# Nanobody mutations at a helical site on a DUF3293 domain-containing protein

Target, a DUF3293 domain-containing protein from Idiomarina: MDKQLMQAYQATNYVIDTQPPVTVRIGQSARALLKSATAIRSLSIITGYNPRSHRVSDAVNAAAHQRLRTAIHAVPGADIMATSVAQDPNQQWPDERGFLVANLSMEALSVLARGFDQHAVVWMPAPEFIAEVVVVDSSIA

Starting nanobody (VHH): QVQLQESGGGLVQPGGSLRLSCAASGSISRFLLMGWYRQPPGKQREWVATIWSNGTANYADSVKGRFAISRDNAKNTVYLQMNDLKPEDTAVYYCNAVNRDVDSWGQGTQVTVSS

A model of the two together, with the target as the first chain:
């Protein structure tokens, strides 16, 4: 059930579109993404792709991606630092685009993820910024 | 598709108040967020306020303390109460509603703040 999904997240390479690119993996610190002396309290990775872990068309995913950007911009204090790509190293799943976002609270992150029918998010809180999978409530009602 | 219709705009003196309404053709409870944007004359559209599905409200710095967003799910309507209006609040105000599947916009309502 959730064990297979958790294993998929743990195997995923989260490639962050920085210069140069940085790959984040669950259990690793994302401190490399903190290149300036900015007071950042959290980093998150969130996607609008493939709701409920069901593949949908590229056009549907691209539209959802832009709507997620709009939603994140409506959160005061949140900063989209980069785009991300979640890559299955075995290439059994297509790439999923998302955003690396600074300073989302867990509450805001959960509202966003549930609104986009996502099972989980990547959460990297200060001070260690160790990437962890956080399962959000999958209740859709 | 959900249709959004703004109303309540008009001409008001500085320091005055207006309440904008955004009526939806269907249930607003399914939206992640609804909000207000405005486009001042000759400028790009800018964000004003958002109300989230969990009831949280957020505001642009320029309107904090003067504007209040609220919603009435039974009437499928979102409101923007605008107090202490200033000439720089003059704009066309647009309602927006977003979830994963929909990004809907109203046609806009004109607010003019002039002495």
């Amino acid at each position: 059930m959730d064990k297979q999904l958790m294993q998929a997240y743990q195997a995923t390479n989260y490639v962050i579109d920085t210069q140069p690119p940085v790959t984040v993996r669950i259990g690793q610190s994302a401190r490399a993404l903190l290149k300036s002396a900015t007071a950042i309290r959290s980093l998150s990775i969130i996607t609008g792709y493939n709701p409920r872990s069901h593949r949908v068309s590229d056009a549907v995913n691209a539209a959802a991606h832009q709507r997620l950007r709009t939603a994140i911009h409506a959160v005061p204090g949140a900063d989209i630092m980069a785009t991300s790509v979640a890559q299955d190293p075995n290439q059994q799943w297509p790439d999923e685009r998302g955003f690396l976002v600074a300073n989302l609270s867990m509450e805001a992150l959960s509202v966003l993820a549930r609104g986009f029918d996502q099972h989980a998010v990547v959460w990297m809180p200060a001070p260690e910024f160790i990437a962890e999978v956080v399962v959000v409530d999958s209740s859709i009602a | 598709q959900v249709q959004l219709q703004e109303s309540g705009g008009g001409l008001v003196q500085p320091g005055g108040s207006l309440r904008l309404s955004c009526a939806a053709s269907g249930s607003i409870s399914r939206f992640l967020l609804m909000g207000w944007y405005r486009q001042p004359p000759g400028k790009q559209r800018e964000w004003v306020a958002t109300i989230w599905s969990n009831g949280t409200a957020n505001y642009a710095d320029s309107v904090k303390g003067r504007f209040a967003i609220s919603r009435d799910n039974a009437k499928n309507t979102v409101y923007l109460q605008m107090n202490d209006l200033k000439p720089e609040d003059t704009a066309v105000y647009y309602c927006n509603a977003v979830n994963r599947d929909v990004d809907s916009w109203g046609q806009g309502t004109q607010v003019t703040v002039s002495s």

The site was mostly helical and nonpolar. Binder CDR1 lay against target A71, V111, G115 and F116, while CDR2 covered target A71, A74, V75, P76, V111 and L112. CDR3 reached target P51, R67 and F116. Numbering is sequential along each chain, and all mutations were in the binder. Every structure and outcome here was computed, and none has been verified in the laboratory.

1. V98L/D101Y changed two CDR3 residues near target R67, which V98 rested against and D101 only grazed. The mutant was a far better predicted binder and became the working design. L98 met target T70, and Y101 made a backbone hydrogen bond to target R67 and a hydrogen bond to target D117, while binder L33 eased off target A71. Leucine's longer reach and the new bonds may both have helped, but their effects were not separated.

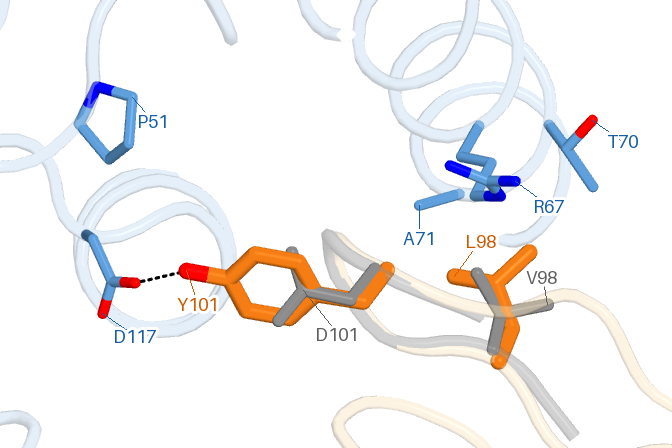
V98L/D101Y, with old side chains gray, new ones orange, and target residues, including R67, T70 and D117, blue. Only one of the repeated predictions is pictured each time, with dashes for its possible hydrogen bonds; a bond that most other predictions lack is treated as absent in the text.

2. R100Y replaced a CDR3 arginine that lay against target P51, A64 and F116 and hydrogen-bonded to target N61 and the G48 backbone. It was predicted to impair binding greatly. Tyrosine kept the packing and a backbone bond to target R67, but the bonds to target G48 and N61 vanished, as did the one from binder Y101 to target D117. These polar losses were the likely cost.

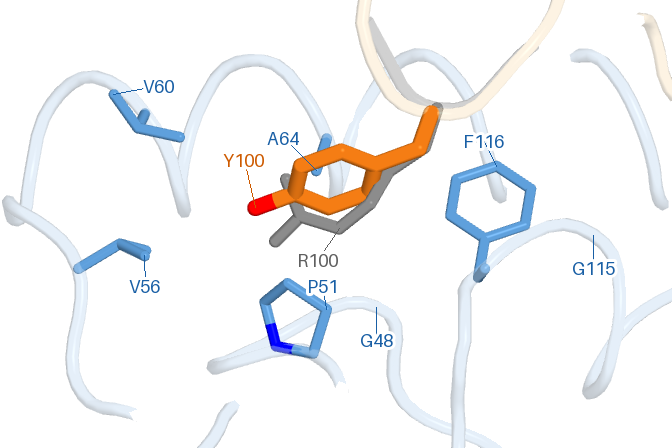
R100Y among target G48, P51, A64 and F116.

3. L33F/R100Y/V102E combined that same arginine replacement with mutations at CDR1 L33, which skimmed target A71 and A74, and CDR3 V102, which skimmed target R67. This was a better predicted binder and was carried forward. F33 settled onto both alanines, Y100 packed as in mutant 2, and E102 stayed peripheral. Binder W52 left target A71, and binder Y101 lost both hydrogen bonds. Since R100Y alone had been harmful, the other mutations apparently compensated, perhaps through the phenyl ring covering the small alanines.

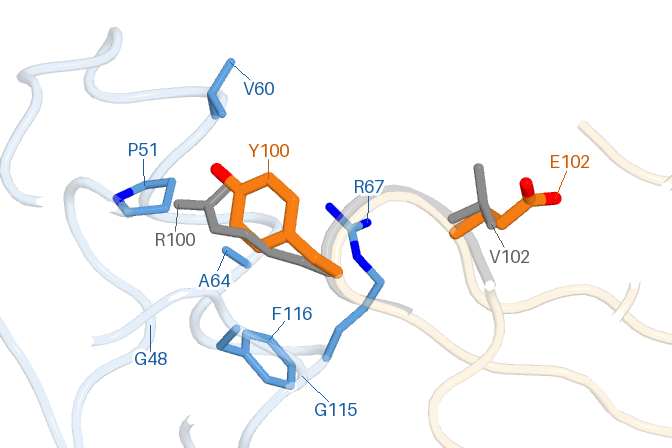
R100Y/V102E with target P51, A64, R67 and F116.

4. Y101I replaced a tyrosine that by now only brushed target R67. The result was a much poorer predicted binder. I101 was equally peripheral, but binder Y100 lost its packing with target A64 and gained a hydrogen bond to target D117. A beta-branched neighbor may have shifted the loop.

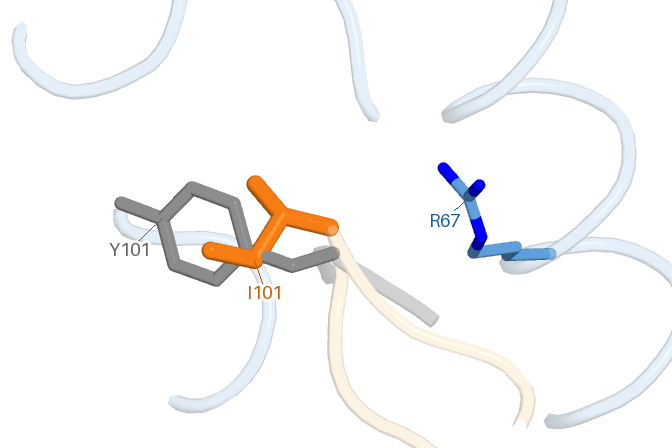
Y101I beside target R67.

5. W52N removed the CDR2 indole that covered target A74, V75 and L112. Predicted binding was severely impaired, and the nanobody could not be placed reliably. A small polar amide probably could not cover this hydrophobic patch.

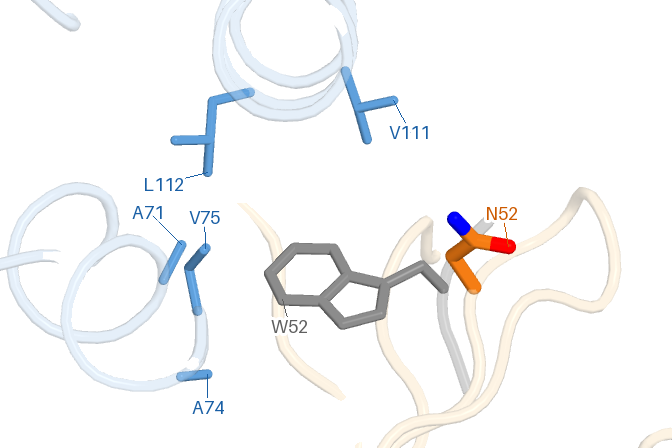
W52N overlaid on the earlier design's pose, near target A74, V75 and L112.

6. N54D altered a CDR2 asparagine that hydrogen-bonded to target E107 and touched target V111. The mutant was a far poorer predicted binder. D54 kept the nonpolar contact but lost the bond, and binder D103 came away from target R67. Exchanging a hydrogen-bond donor for a negative charge beside a glutamate probably introduced repulsion.

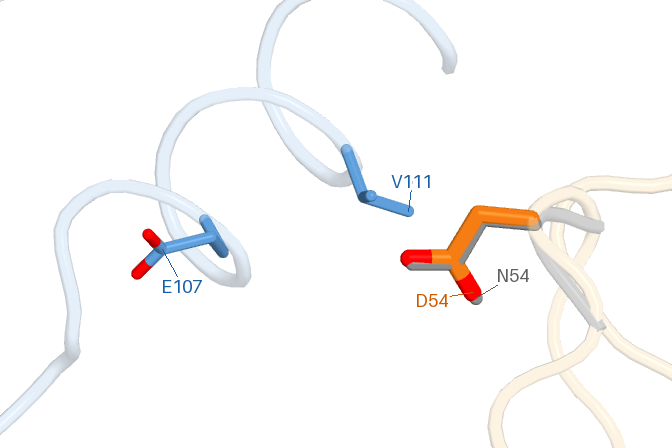
N54D with target E107 and V111.

7. L98I exchanged the leucine resting on target T70 for its isomer. This was predicted to impair binding sharply, and no dependable binding geometry emerged. With size and hydrophobicity nearly unchanged, branching closer to the backbone was the likely problem.

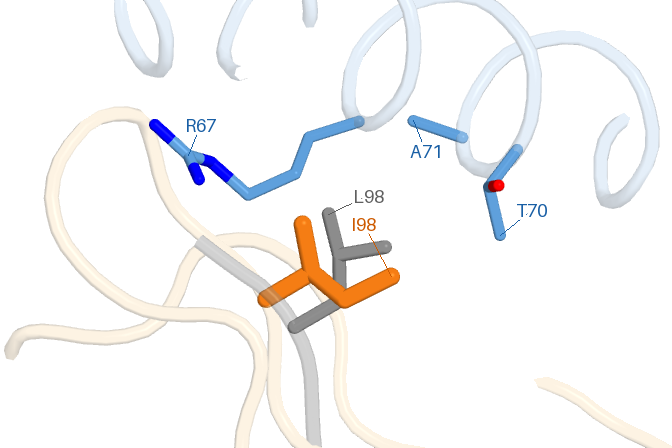
L98I near target R67, T70 and A71.

8. M34V shortened a CDR1 residue that had no lasting contact with the target. It was predicted to improve binding, and the mutant became the working design. V34 also stayed clear of the target, so contacts did not explain the gain. This position usually faces the nanobody core and may have influenced how CDR1 sat.

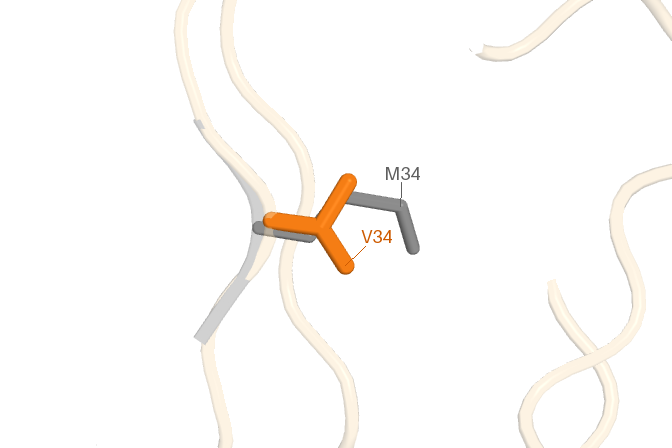
M34V, with no target residue close enough to draw.

9. R30W/L32W/N58Y put aromatic rings into CDR1 and CDR2. R30 had no steady partner, L32 lay against target V111, L112 and F116, and N58 touched target P76. A much poorer predicted binder resulted. W30 remained unengaged, Y58 added target V75, and W32 traded target L112 and F116 for R114 and G115. Nearby packing rearranged, with binder F33 and W52 leaving target A74, and binder N54 lost its bond to target E107. Bulk at position 32 may have displaced the loops, though no mutation was isolated.

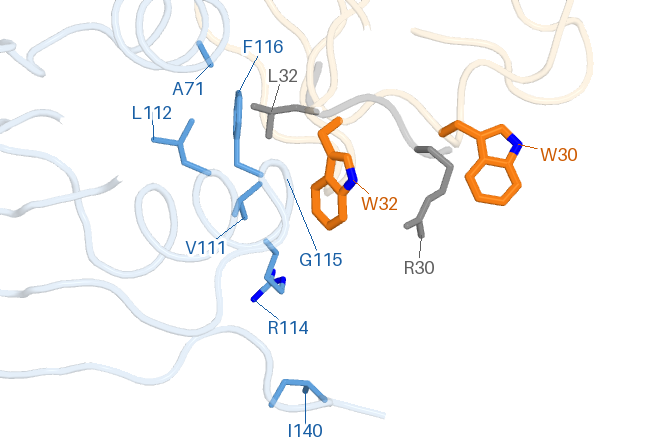
R30W/L32W with target V111, L112, R114, G115 and F116.

10. F33S took away the ring lying over target A71 and A74, giving a poorer predicted binder. Serine made no steady target contact, and new packing by binder L32 and W47 did not make up for it. The alanines seemed to need a side chain large and nonpolar enough to reach them.

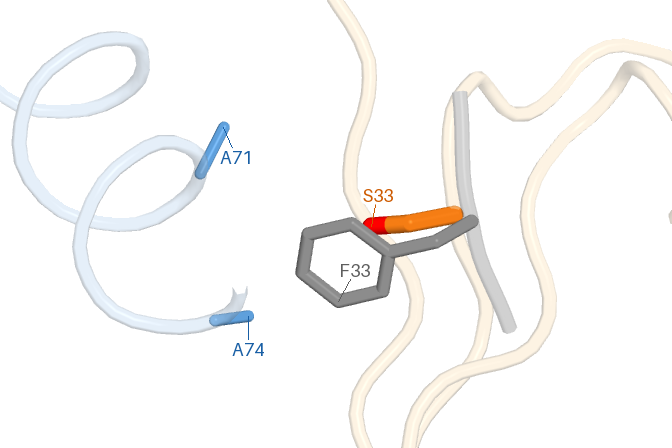
F33S opposite target A71 and A74.

11. Y100N replaced the ring that spanned target P51, A64 and F116. The mutation was predicted to impair binding. N100 kept target F116 and the backbone bond to target R67, and added a hydrogen bond to target D117, but lost target P51 and A64. The extra bond apparently counted for less than the lost packing.

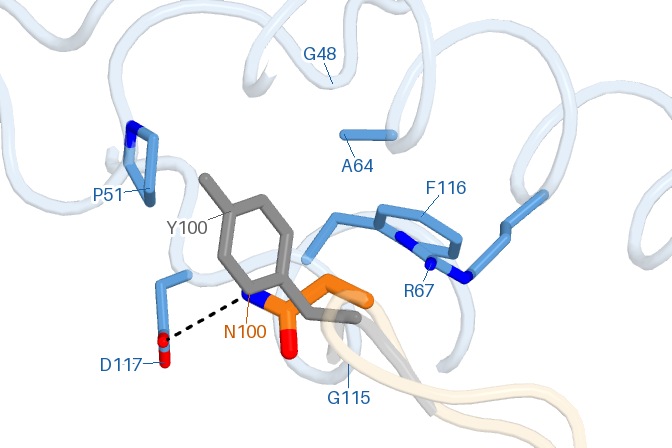
Y100N with target P51, A64, R67, F116 and D117.

12. L98F enlarged the leucine that now touched both target R67 and T70. Predicted binding was greatly impaired, leaving the nanobody's placement uncertain. Together with mutant 7, this suggested a spot that selected for leucine's shape as well as its hydrophobicity.

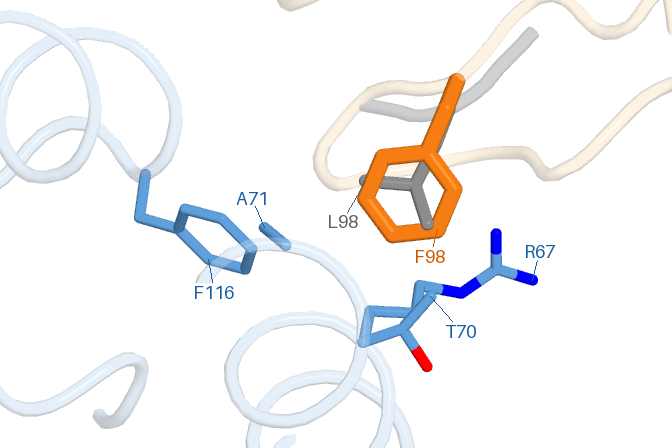
L98F near target R67, T70, A71 and F116.

13. L32Y/F33L/Y101G changed the leucine on target V111, L112 and F116, the phenylalanine on target A71 and A74, and the tyrosine grazing target R67. It was a far poorer predicted binder, with no trustworthy arrangement on the target. Disturbed CDR1 packing or a more flexible CDR3 could each have contributed.

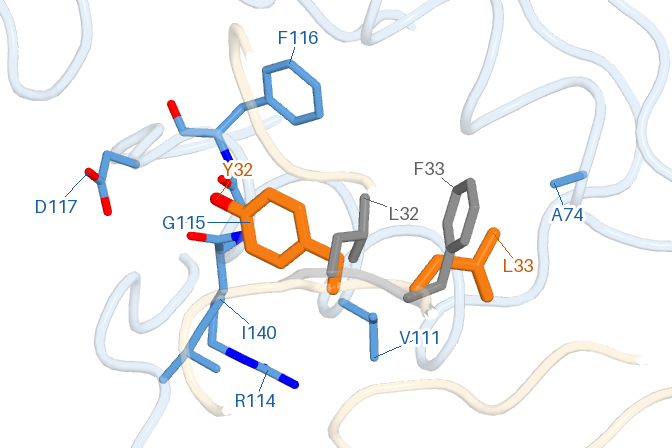
L32Y/F33L overlaid on the earlier design's pose, near target A74, V111 and F116.

14. Y100H put a smaller ring where tyrosine met target P51, A64 and F116. This gave a poorer predicted binder. Histidine preserved target P51 and F116 and the backbone bond to target R67, but missed target A64. As with asparagine, shorter reach was a plausible cause.

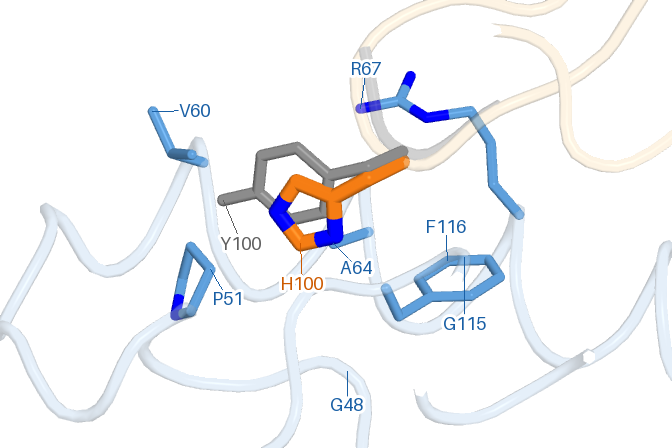
Y100H among target P51, A64, R67 and F116.

15. F33L/Y100R/Y101F restored two starting residues and removed a hydroxyl. F33 had covered target A71 and A74, Y100 had spanned target P51, A64 and F116, and Y101 had brushed target R67. The combination was predicted to impair binding. R100 kept that packing and bonded to the target G48 backbone, though not to target N61, and F101 made a backbone bond to target R67. L33 reached only target A71, a possible cost that agreed with mutant 10 but was not isolated.

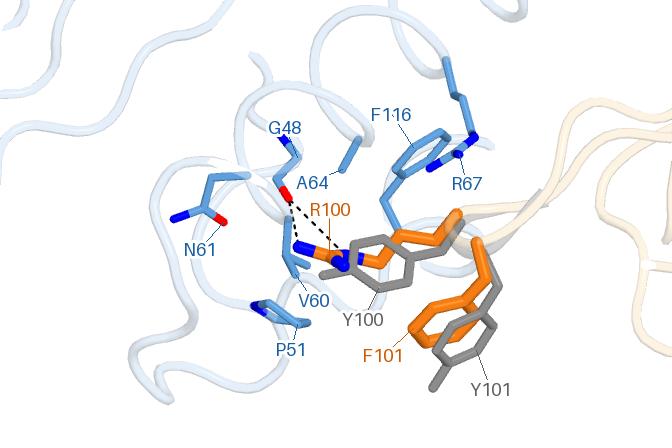
Y100R/Y101F with target G48, P51, N61, A64, R67 and F116.

16. W52S/Y101E replaced the tryptophan on target A74, V75 and L112 and the tyrosine at the edge of target R67. The mutant was a much poorer predicted binder and had no well-defined position on the target. Loss of the indole was a likely cause, given mutant 5, although the glutamate may have added to it.

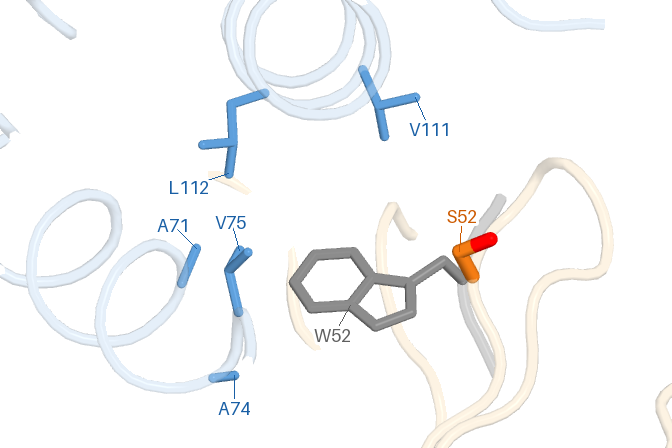
W52S overlaid on the earlier design's pose, near target A74, V75 and L112.

17. N99S/Y101K/D103R changed three CDR3 residues around target R67, which D103 lay against and the other two touched lightly. Predicted binding was heavily impaired, and contacts could not be assigned with confidence. Removing an acid and adding two positive charges near an arginine may have caused repulsion.

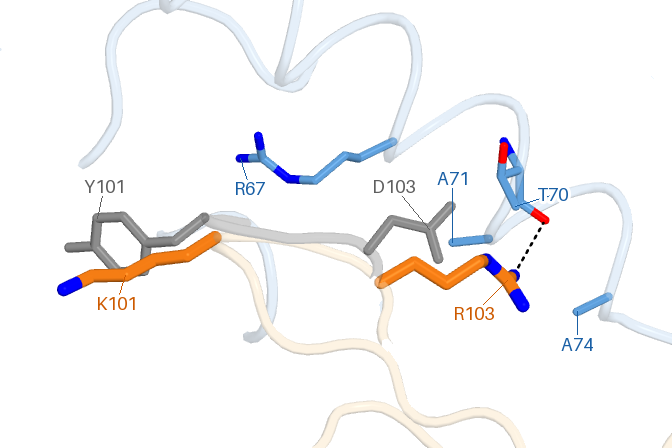
Y101K/D103R near target R67, T70, A71 and A74.

The best design overall was mutant 8, which carried L33F/M34V/V98L/R100Y/D101Y/V102E. It was a far better predicted binder than the start, with a confidently modelled interface.

Final sequence: QVQLQESGGGLVQPGGSLRLSCAASGSISRFLFVGWYRQPPGKQREWVATIWSNGTANYADSVKGRFAISRDNAKNTVYLQMNDLKPEDTAVYYCNALNYYEDSWGQGTQVTVSS

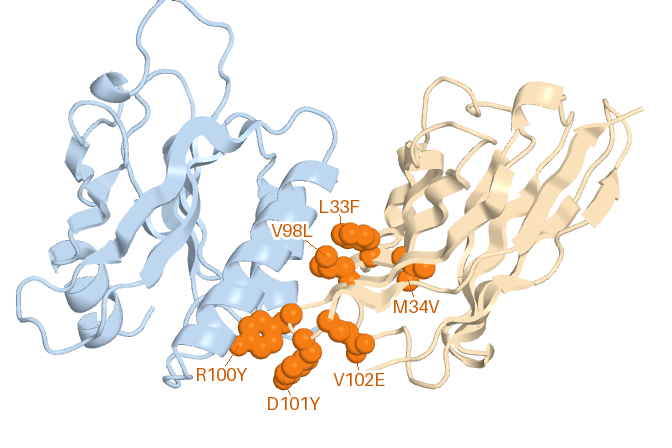
The final complex, with the target pale blue, the binder pale orange and side chains that differ from the start as orange spheres.

The predictions favored well-fitted nonpolar cover of the target helices: binder L32 on target V111, L112 and F116, binder F33 on target A71 and A74, and binder W52 on target A74, V75 and L112. Leucine at binder position 98 suited target R67 and T70. Binder position 100 called for a long side chain spanning target P51, A64 and F116, with tyrosine overtaking arginine only alongside other mutations. At the edges, the best design kept the neutral donor N54 by target E107, N58 on target P76 and the acidic D103 by target R67. Binder V34 and Y101 were favored despite little or no direct contact.

The predictions disfavored small polar residues at binder positions 33 and 52, an acid at 54, isoleucine or phenylalanine at 98, shorter side chains at 100 and isoleucine at 101. Aromatic bulk at binder position 32 and added positive charge near target R67 also fared poorly, though both were tested only in combinations.